The binder covered a patch of a Rhizobiaceae gamma-glutamylcyclotransferase made up of the N-terminal helix, a neighbouring strand and a pair of histidines on another helix. No experiments lie behind what follows: both the structures and the binding effects were computed.

Target sequence: MDLTQMMERCPGATLVGFGYLPDHVLCFPRRSKNRGCGVSSVEPKIGHDTWGIVWKLSEADLAALDKSEGYRRDRDPTANAYNRITVTINLNGRQLETETYVASPQEGSHLPNSAYLKHLRDGASHHGLPEAYQSFLAALPDDQSTL

Starting minibinder, 63 residues: SINYSDEELEKTRKESMAFIAEKVKKGEGQAIMEMLIELNEKAKGHPKLMKVFIEVIKFYDNQ

Computed backbone of the complex, before any changes:
Amino acid sequence: MDLTQMMERCPGATLVGFGYLPDHVLCFPRRSKNRGCGVSSVEPKIGHDTWGIVWKLSEADLAALDKSEGYRRDRDPTANAYNRITVTINLNGRQLETETYVASPQEGSHLPNSAYLKHLRDGASHHGLPEAYQSFLAALPDDQSTL
Amino acid sequence: SINYSDEELEKTRKESMAFIAEKVKKGEGQAIMEMLIELNEKAKGHPKLMKVFIEVIKFYDNQ
């Protein structure tokens, strides 16, 4: 979770809070050429929650974010690095429709680097997110892990 | 408020960062999020205060 990056991409963004996406699990279905490691997404999985920061964006900010995520509505979705979809999240006990980005999958195994996982784990700890979610994050392998 | 003095801006910056540092040590991130939400709202329409907000979130991201 990177508040600074959001404000750099979307200067007009309004911070709303923490929310979770029910019945979805954090996954790493593709690799970023620029980062050289797996990048995060979500996929459906009953019984799992994925936590994130919720922002309110202007139309201009959303357009800028689409560009940053490699989403274009005017082409085949498989050509996009990420596709923007509407989901229902829980924010402070209320259901809310919001937009999220889901990575287009690539063949093979993709794992995040240790710095990225440290950022996720530290953020979850700092925010006091559920211990089950923190334990899930702690168990994730990084790109230096070999089974 | 339309304008903030340099002293008010510096006080806000220092107090916000001290609050974050304290709450991180205690794992009290909901309090940090609530403070950031309030500061973000106060900064709307106030470019100097918005710069302070950005400095504060950079500090938090680096904890």

Initially, the binder's second helix lay along the target strand, with M33, L36 and I37 against target L15 to F18. Its third helix set F53, I57, Y60 and D61 against the target's N-terminal helix, and Y60 also reached target H127. Each variant was compared with the parent sequence, meaning the best design up to that point.

The combination E28->R, L36->A and F53->Y was predicted to bind far more weakly. No reliable bound structure emerged. Binder L36 had rested on target L15 and F53 on target M7, so shrinking one and adding a hydroxyl to the other may have spoiled two hydrophobic contacts. The starting design remained the parent.

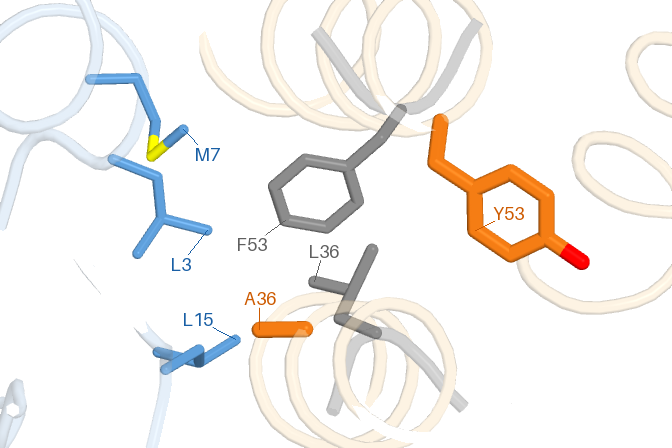
L36->A and F53->Y overlaid on the earlier pose near target L3, M7 and L15, with old side chains gray, new ones orange and target residues blue. Only one of the repeated predictions is pictured each time, with dashes for its possible hydrogen bonds; the discussion ignores those that don't recur across predictions.

N40->Q with H46->N was predicted to boost binding, and this variant became the parent sequence. In the second helix, N40 had hydrogen-bonded to the backbone of target L15. Glutamine, one carbon longer, kept that bond, added another to the backbone of target A13 and lay against target T14. Binder I54 gained contact with target M7, while K44 lost its bond to target T14. Loop position 46 made no lasting contact, so the longer amide was the likelier contributor.

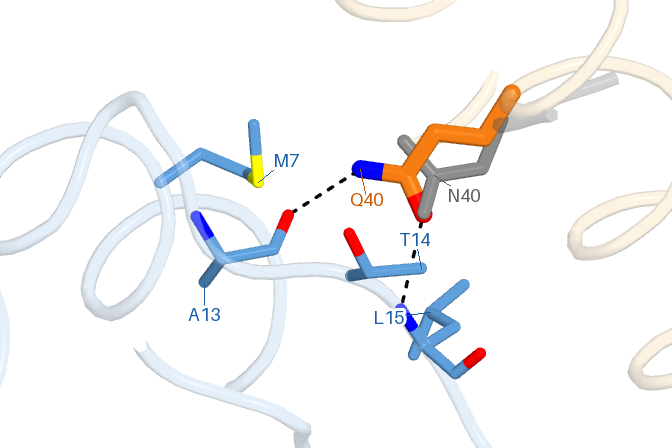
N40->Q beside target A13, T14 and L15.

Swapping E28->Q, Q40->N and K44->R together gave a variant predicted to bind more weakly. R44 formed a hydrogen bond to target T14, but N40 held only the backbone of target L15, and position 28 lost a backbone bond to target H126. Those losses apparently outweighed the gain.

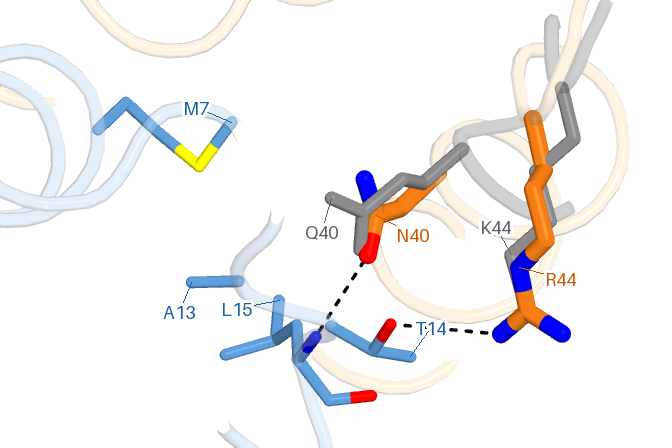
Q40->N and K44->R near target A13, T14 and L15.

L36->R, Q40->N and Q63->N were predicted to diminish binding sharply, leaving the binder's placement uncertain. Arginine put a charge where leucine had met target L15, plausibly a poor match, although the shorter amide at 40 could also have hurt.

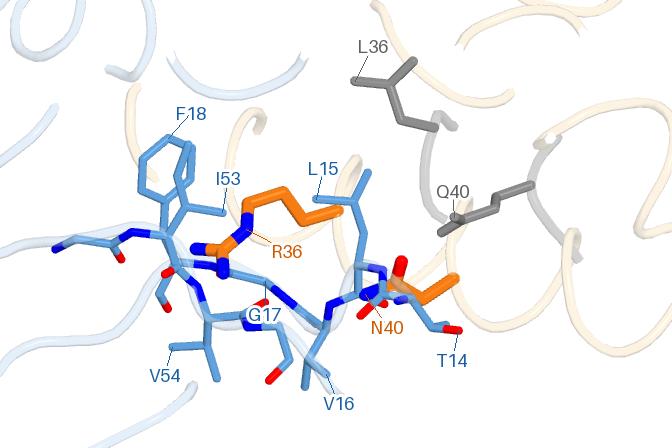
Q40->N and L36->R superimposed on the earlier pose by target T14 to F18 and G52 to W55.

A variant carrying K23->G, G29->Q and I37->V was predicted to bind more tightly and took over as parent. Glycine 29, early in the second helix, had offered only a backbone bond to target H126. Glutamine also bonded to that backbone, and its side chain lay against target F18 and H127. V37 still touched target L15 and V16, and position 23 stayed off the interface. Binder Q30 gained a bond to target N92 and Y60 engaged target H126, while V24 and F53 lost their contacts. Filling the space beside target F18 probably helped, though no swap was tested alone.

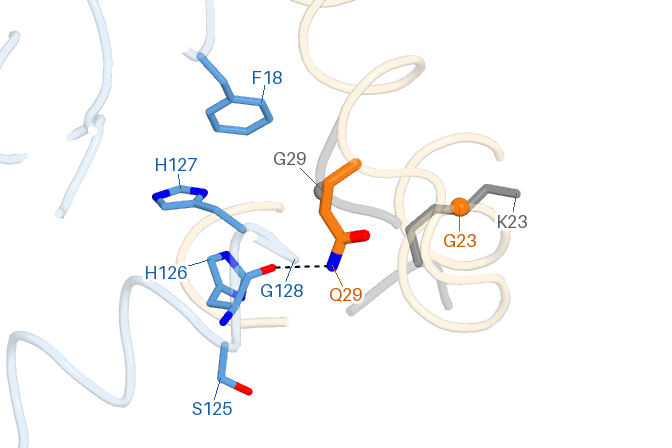
G29->Q and K23->G, with target F18, H126 and H127.

With D6->E, L36->F and I57->V, binding was predicted to diminish. F36 reached target L3 as well as L15, and V57 retained target L3 and M7. However, binder V37 came away from target L15, I54 left target M7, and Q40 traded its bond to target A13 for contact with target L15. The bulky ring may have crowded its neighbours.

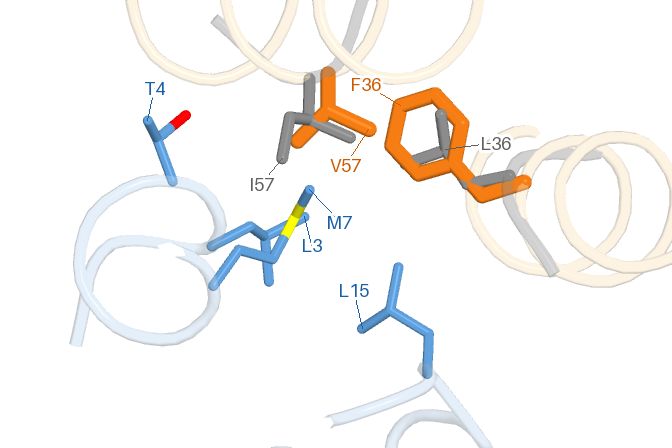
I57->V and L36->F against target L3, M7 and L15.

The pair Q29->A and I57->L was predicted to bind much more weakly. Alanine still touched target F18 and H127, but the bond to the target H126 backbone disappeared. L57 kept target L3 and lost M7. Either loss could have mattered.

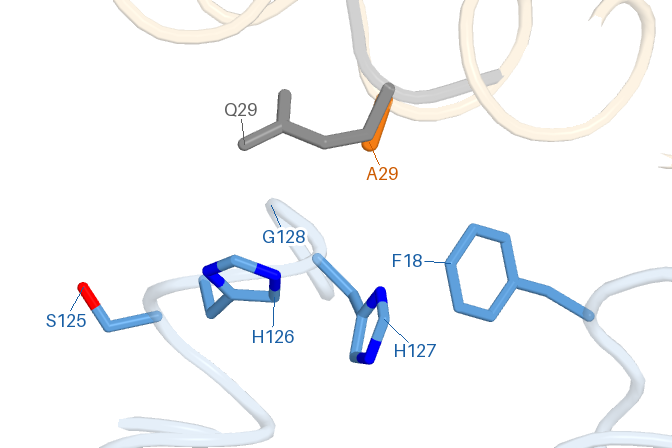
Q29->A next to target F18, H126 and H127.

Q30->N, Y60->F and D61->S brought a steep fall in predicted binding, with no trustworthy model of the complex. All three original residues had made hydrogen bonds: Q30 to target N92, Y60 to target H126 and H127, and D61 to target T4 and the backbone of L3 and T4. Aspartate suits the start of a helix, where backbone NH groups lack partners, and serine may have been too short to substitute.

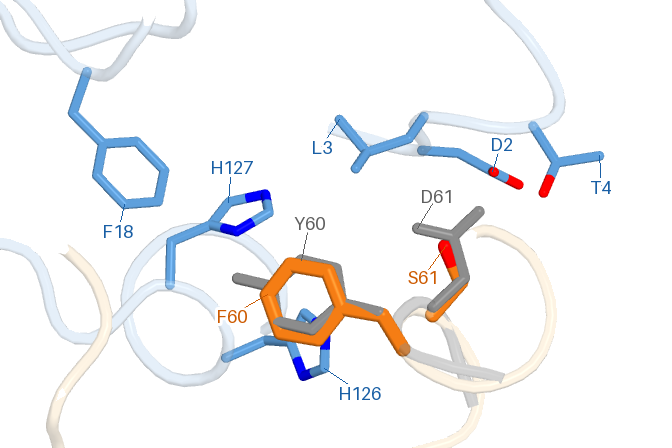
D61->S and Y60->F laid onto the earlier pose near target L3, T4, H126 and H127.

D6->E, M17->E and I57->V left predicted binding essentially unchanged, so the parent sequence stayed. Neither first-helix position held the target, and V57 met target L3 and M7 as isoleucine had. Binder Q40 and I54 shifted as they had in the F36 variant, but V37 kept target L15, which suggested that phenylalanine had been the problem there.

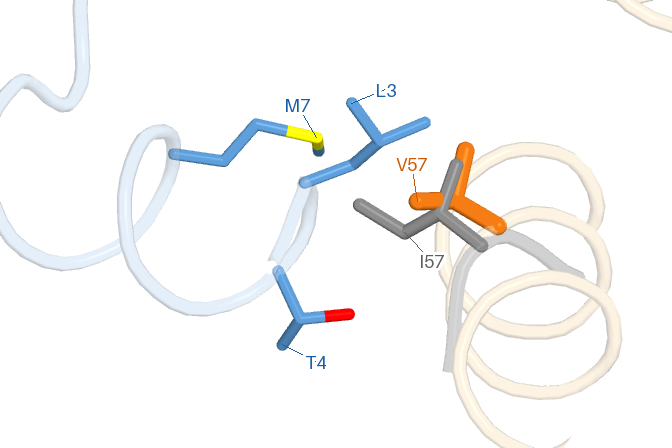
I57->V with target L3, T4 and M7.

Combining Q29->L with Y60->K was predicted to diminish binding greatly. L29 touched target F18 and both histidines but made no hydrogen bond. K60 kept only target L3, giving up all of tyrosine's contacts with the histidines. A new contact between binder M33 and target I53 evidently did not compensate.

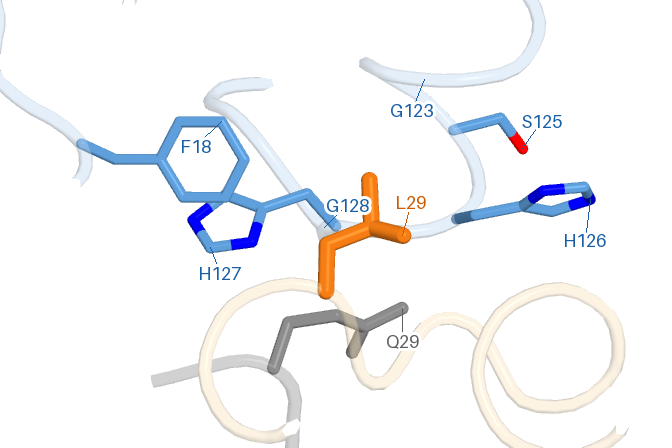
Q29->L beside target F18, H126 and H127.

The variant with Q29->G, Q40->N and I57->L was predicted to bind far more weakly. Position 29 fell back to a lone backbone bond, N40 lost target A13 and T14, and binder Y60 let go of target H126. L57 did touch both target L3 and M7 here, making the two lost glutamines the more visible suspects.

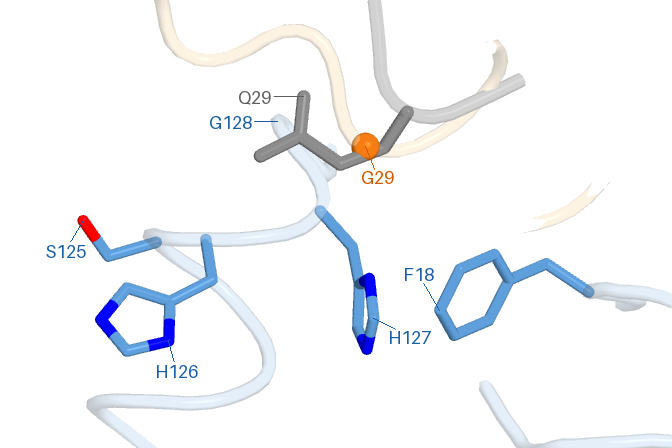
Q29->G near target F18, H126 and H127.

Predicted binding dropped heavily with Q29->G, E41->R and Q63->N. Glycine merely grazed target F18 and H126 to G128, and R41 found no stable partner. N63 gained a backbone hydrogen bond to target H126, seemingly too little to replace Q29.

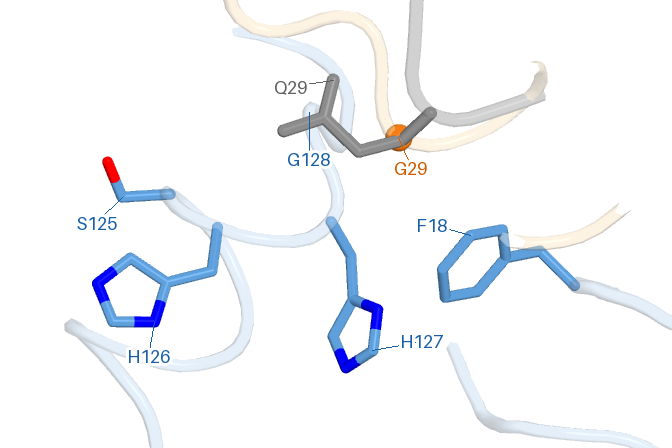
Q29->G with target F18 and S125 to G128.

Q29->N, M33->L and L36->I were together predicted to bind much more weakly, and the binder could not be placed with confidence. Though conservative on paper, these swaps shortened or reshaped three side chains along the second helix. Flexible M33 had spanned target L15, G17 and F18, which branched leucine might not manage.

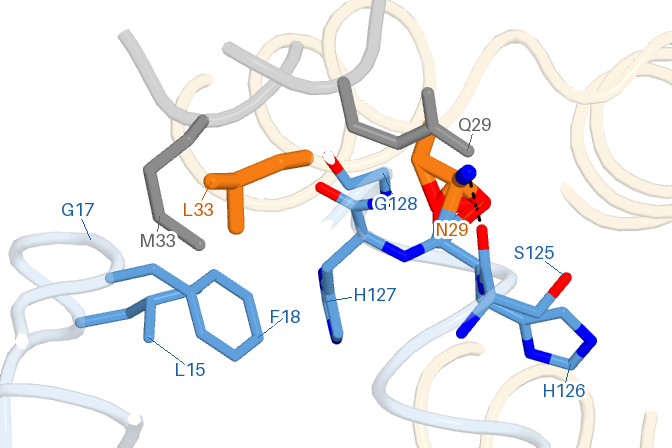
Q29->N and M33->L overlaid on the earlier pose by target L15, G17, F18 and H126.

For I57->N, K58->R and Y60->F, the prediction was a large loss of binding. The modelled arrangement was again unreliable. Asparagine brought a polar group to the site facing hydrophobic target L3 and M7, and phenylalanine lacked the hydroxyl that had probably bonded to target H127. Any effect of R58, replacing a lysine that touched target T4, could not be separated out.

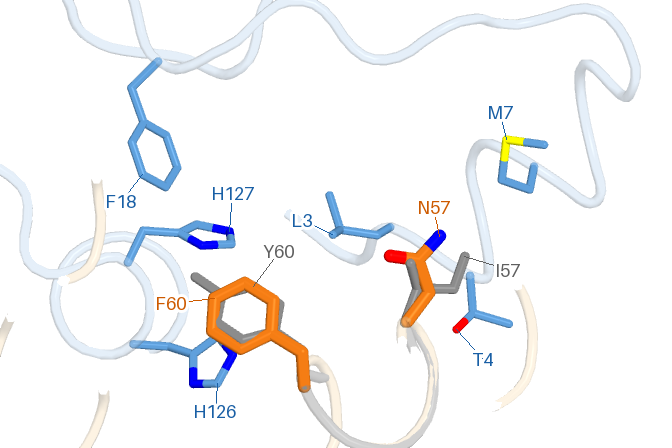
I57->N and Y60->F superimposed on the earlier pose near target L3, M7 and H127.

Q29->H plus K58->Q was predicted to diminish binding severely. Yet H29 kept the bond to the target H126 backbone and touched target F18, H126, H127 and G128, while Q58 still met target T4. The contacts did not explain this result.

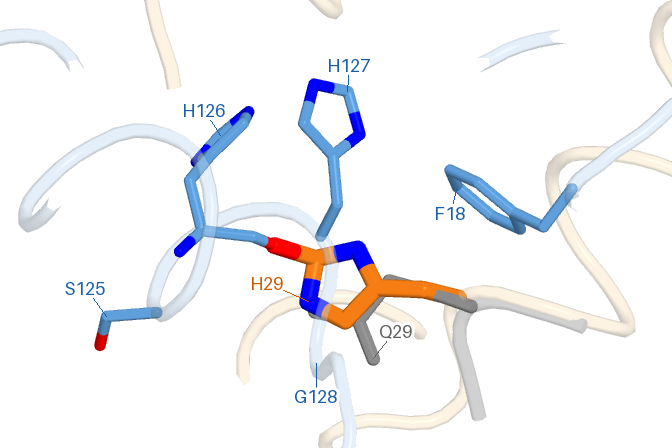
Q29->H among target F18 and S125 to G128.

Q29->G, V37->I and I54->L yielded a variant predicted to bind more weakly. I37 and L54 preserved their predecessors' contacts, but G29 gave up target F18 and H127. Binder K58 also left target T4, and Y60 lost its backbone bond to target H126. As in the other glycine variants, binder V24 and F53 regained contacts, apparently without making up the difference.

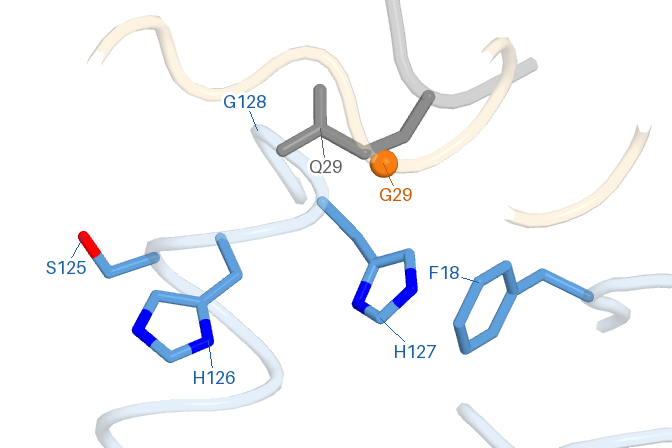
Q29->G by target F18, H126 and H127.

I2->P, D6->E and I57->V were predicted to boost binding, and the variant became the parent sequence. Binder positions 2 and 6 had no lasting target contact, and V57 stayed on target L3 and M7. Binder F53 regained target M7, while Q40 exchanged its bond to target A13 for contact with target L15. The same E6 and V57 had been neutral alongside M17->E, so either proline helped indirectly or E17 had masked a benefit.

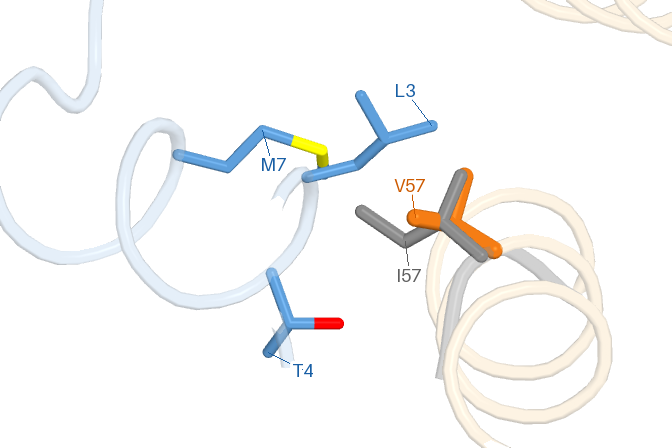
I57->V facing target L3, T4 and M7.

That design was the best overall, with a confidently modelled interface, and was predicted to bind far more tightly than the start. It carried I2->P, D6->E, K23->G, G29->Q, I37->V, N40->Q, H46->N and I57->V.

Final sequence: SPNYSEEELEKTRKESMAFIAEGVKKGEQQAIMEMLVELQEKAKGNPKLMKVFIEVVKFYDNQ

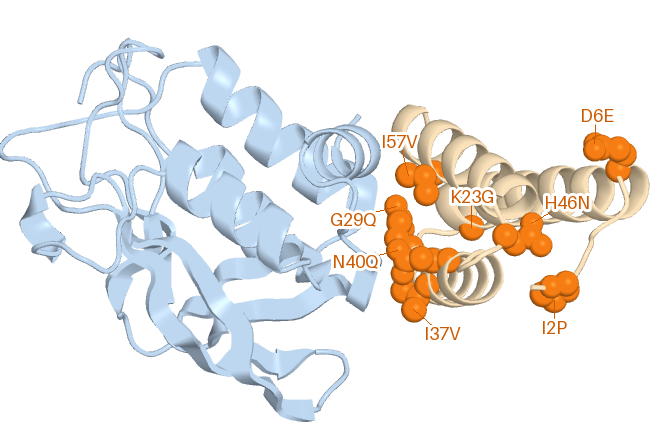
The final complex, with the target pale blue, the binder pale orange and side chains that differ from the start as orange spheres.

For this target, the predictions favored a hydrophobic centre edged with hydrogen bonds. Binder M33, L36 and V37 covered the target strand around L15, while F53 and a beta-branched valine or isoleucine at 57 covered the target's L3 and M7 patch. Around them, glutamine was preferred at 29, for target F18 and the H126 backbone, and at 40, for target T14 and the L15 backbone. Binder Q30 bonded to target N92, Y60 held both target histidines, and D61 capped the target helix at L3 and T4.

The predictions argued against replacing Q29, Y60 or D61, shortening Q40, changing the size, shape or charge of L36, and putting leucine or asparagine at 57. Since swaps always came in groups, these preferences were inferred from combinations and were not established one residue at a time.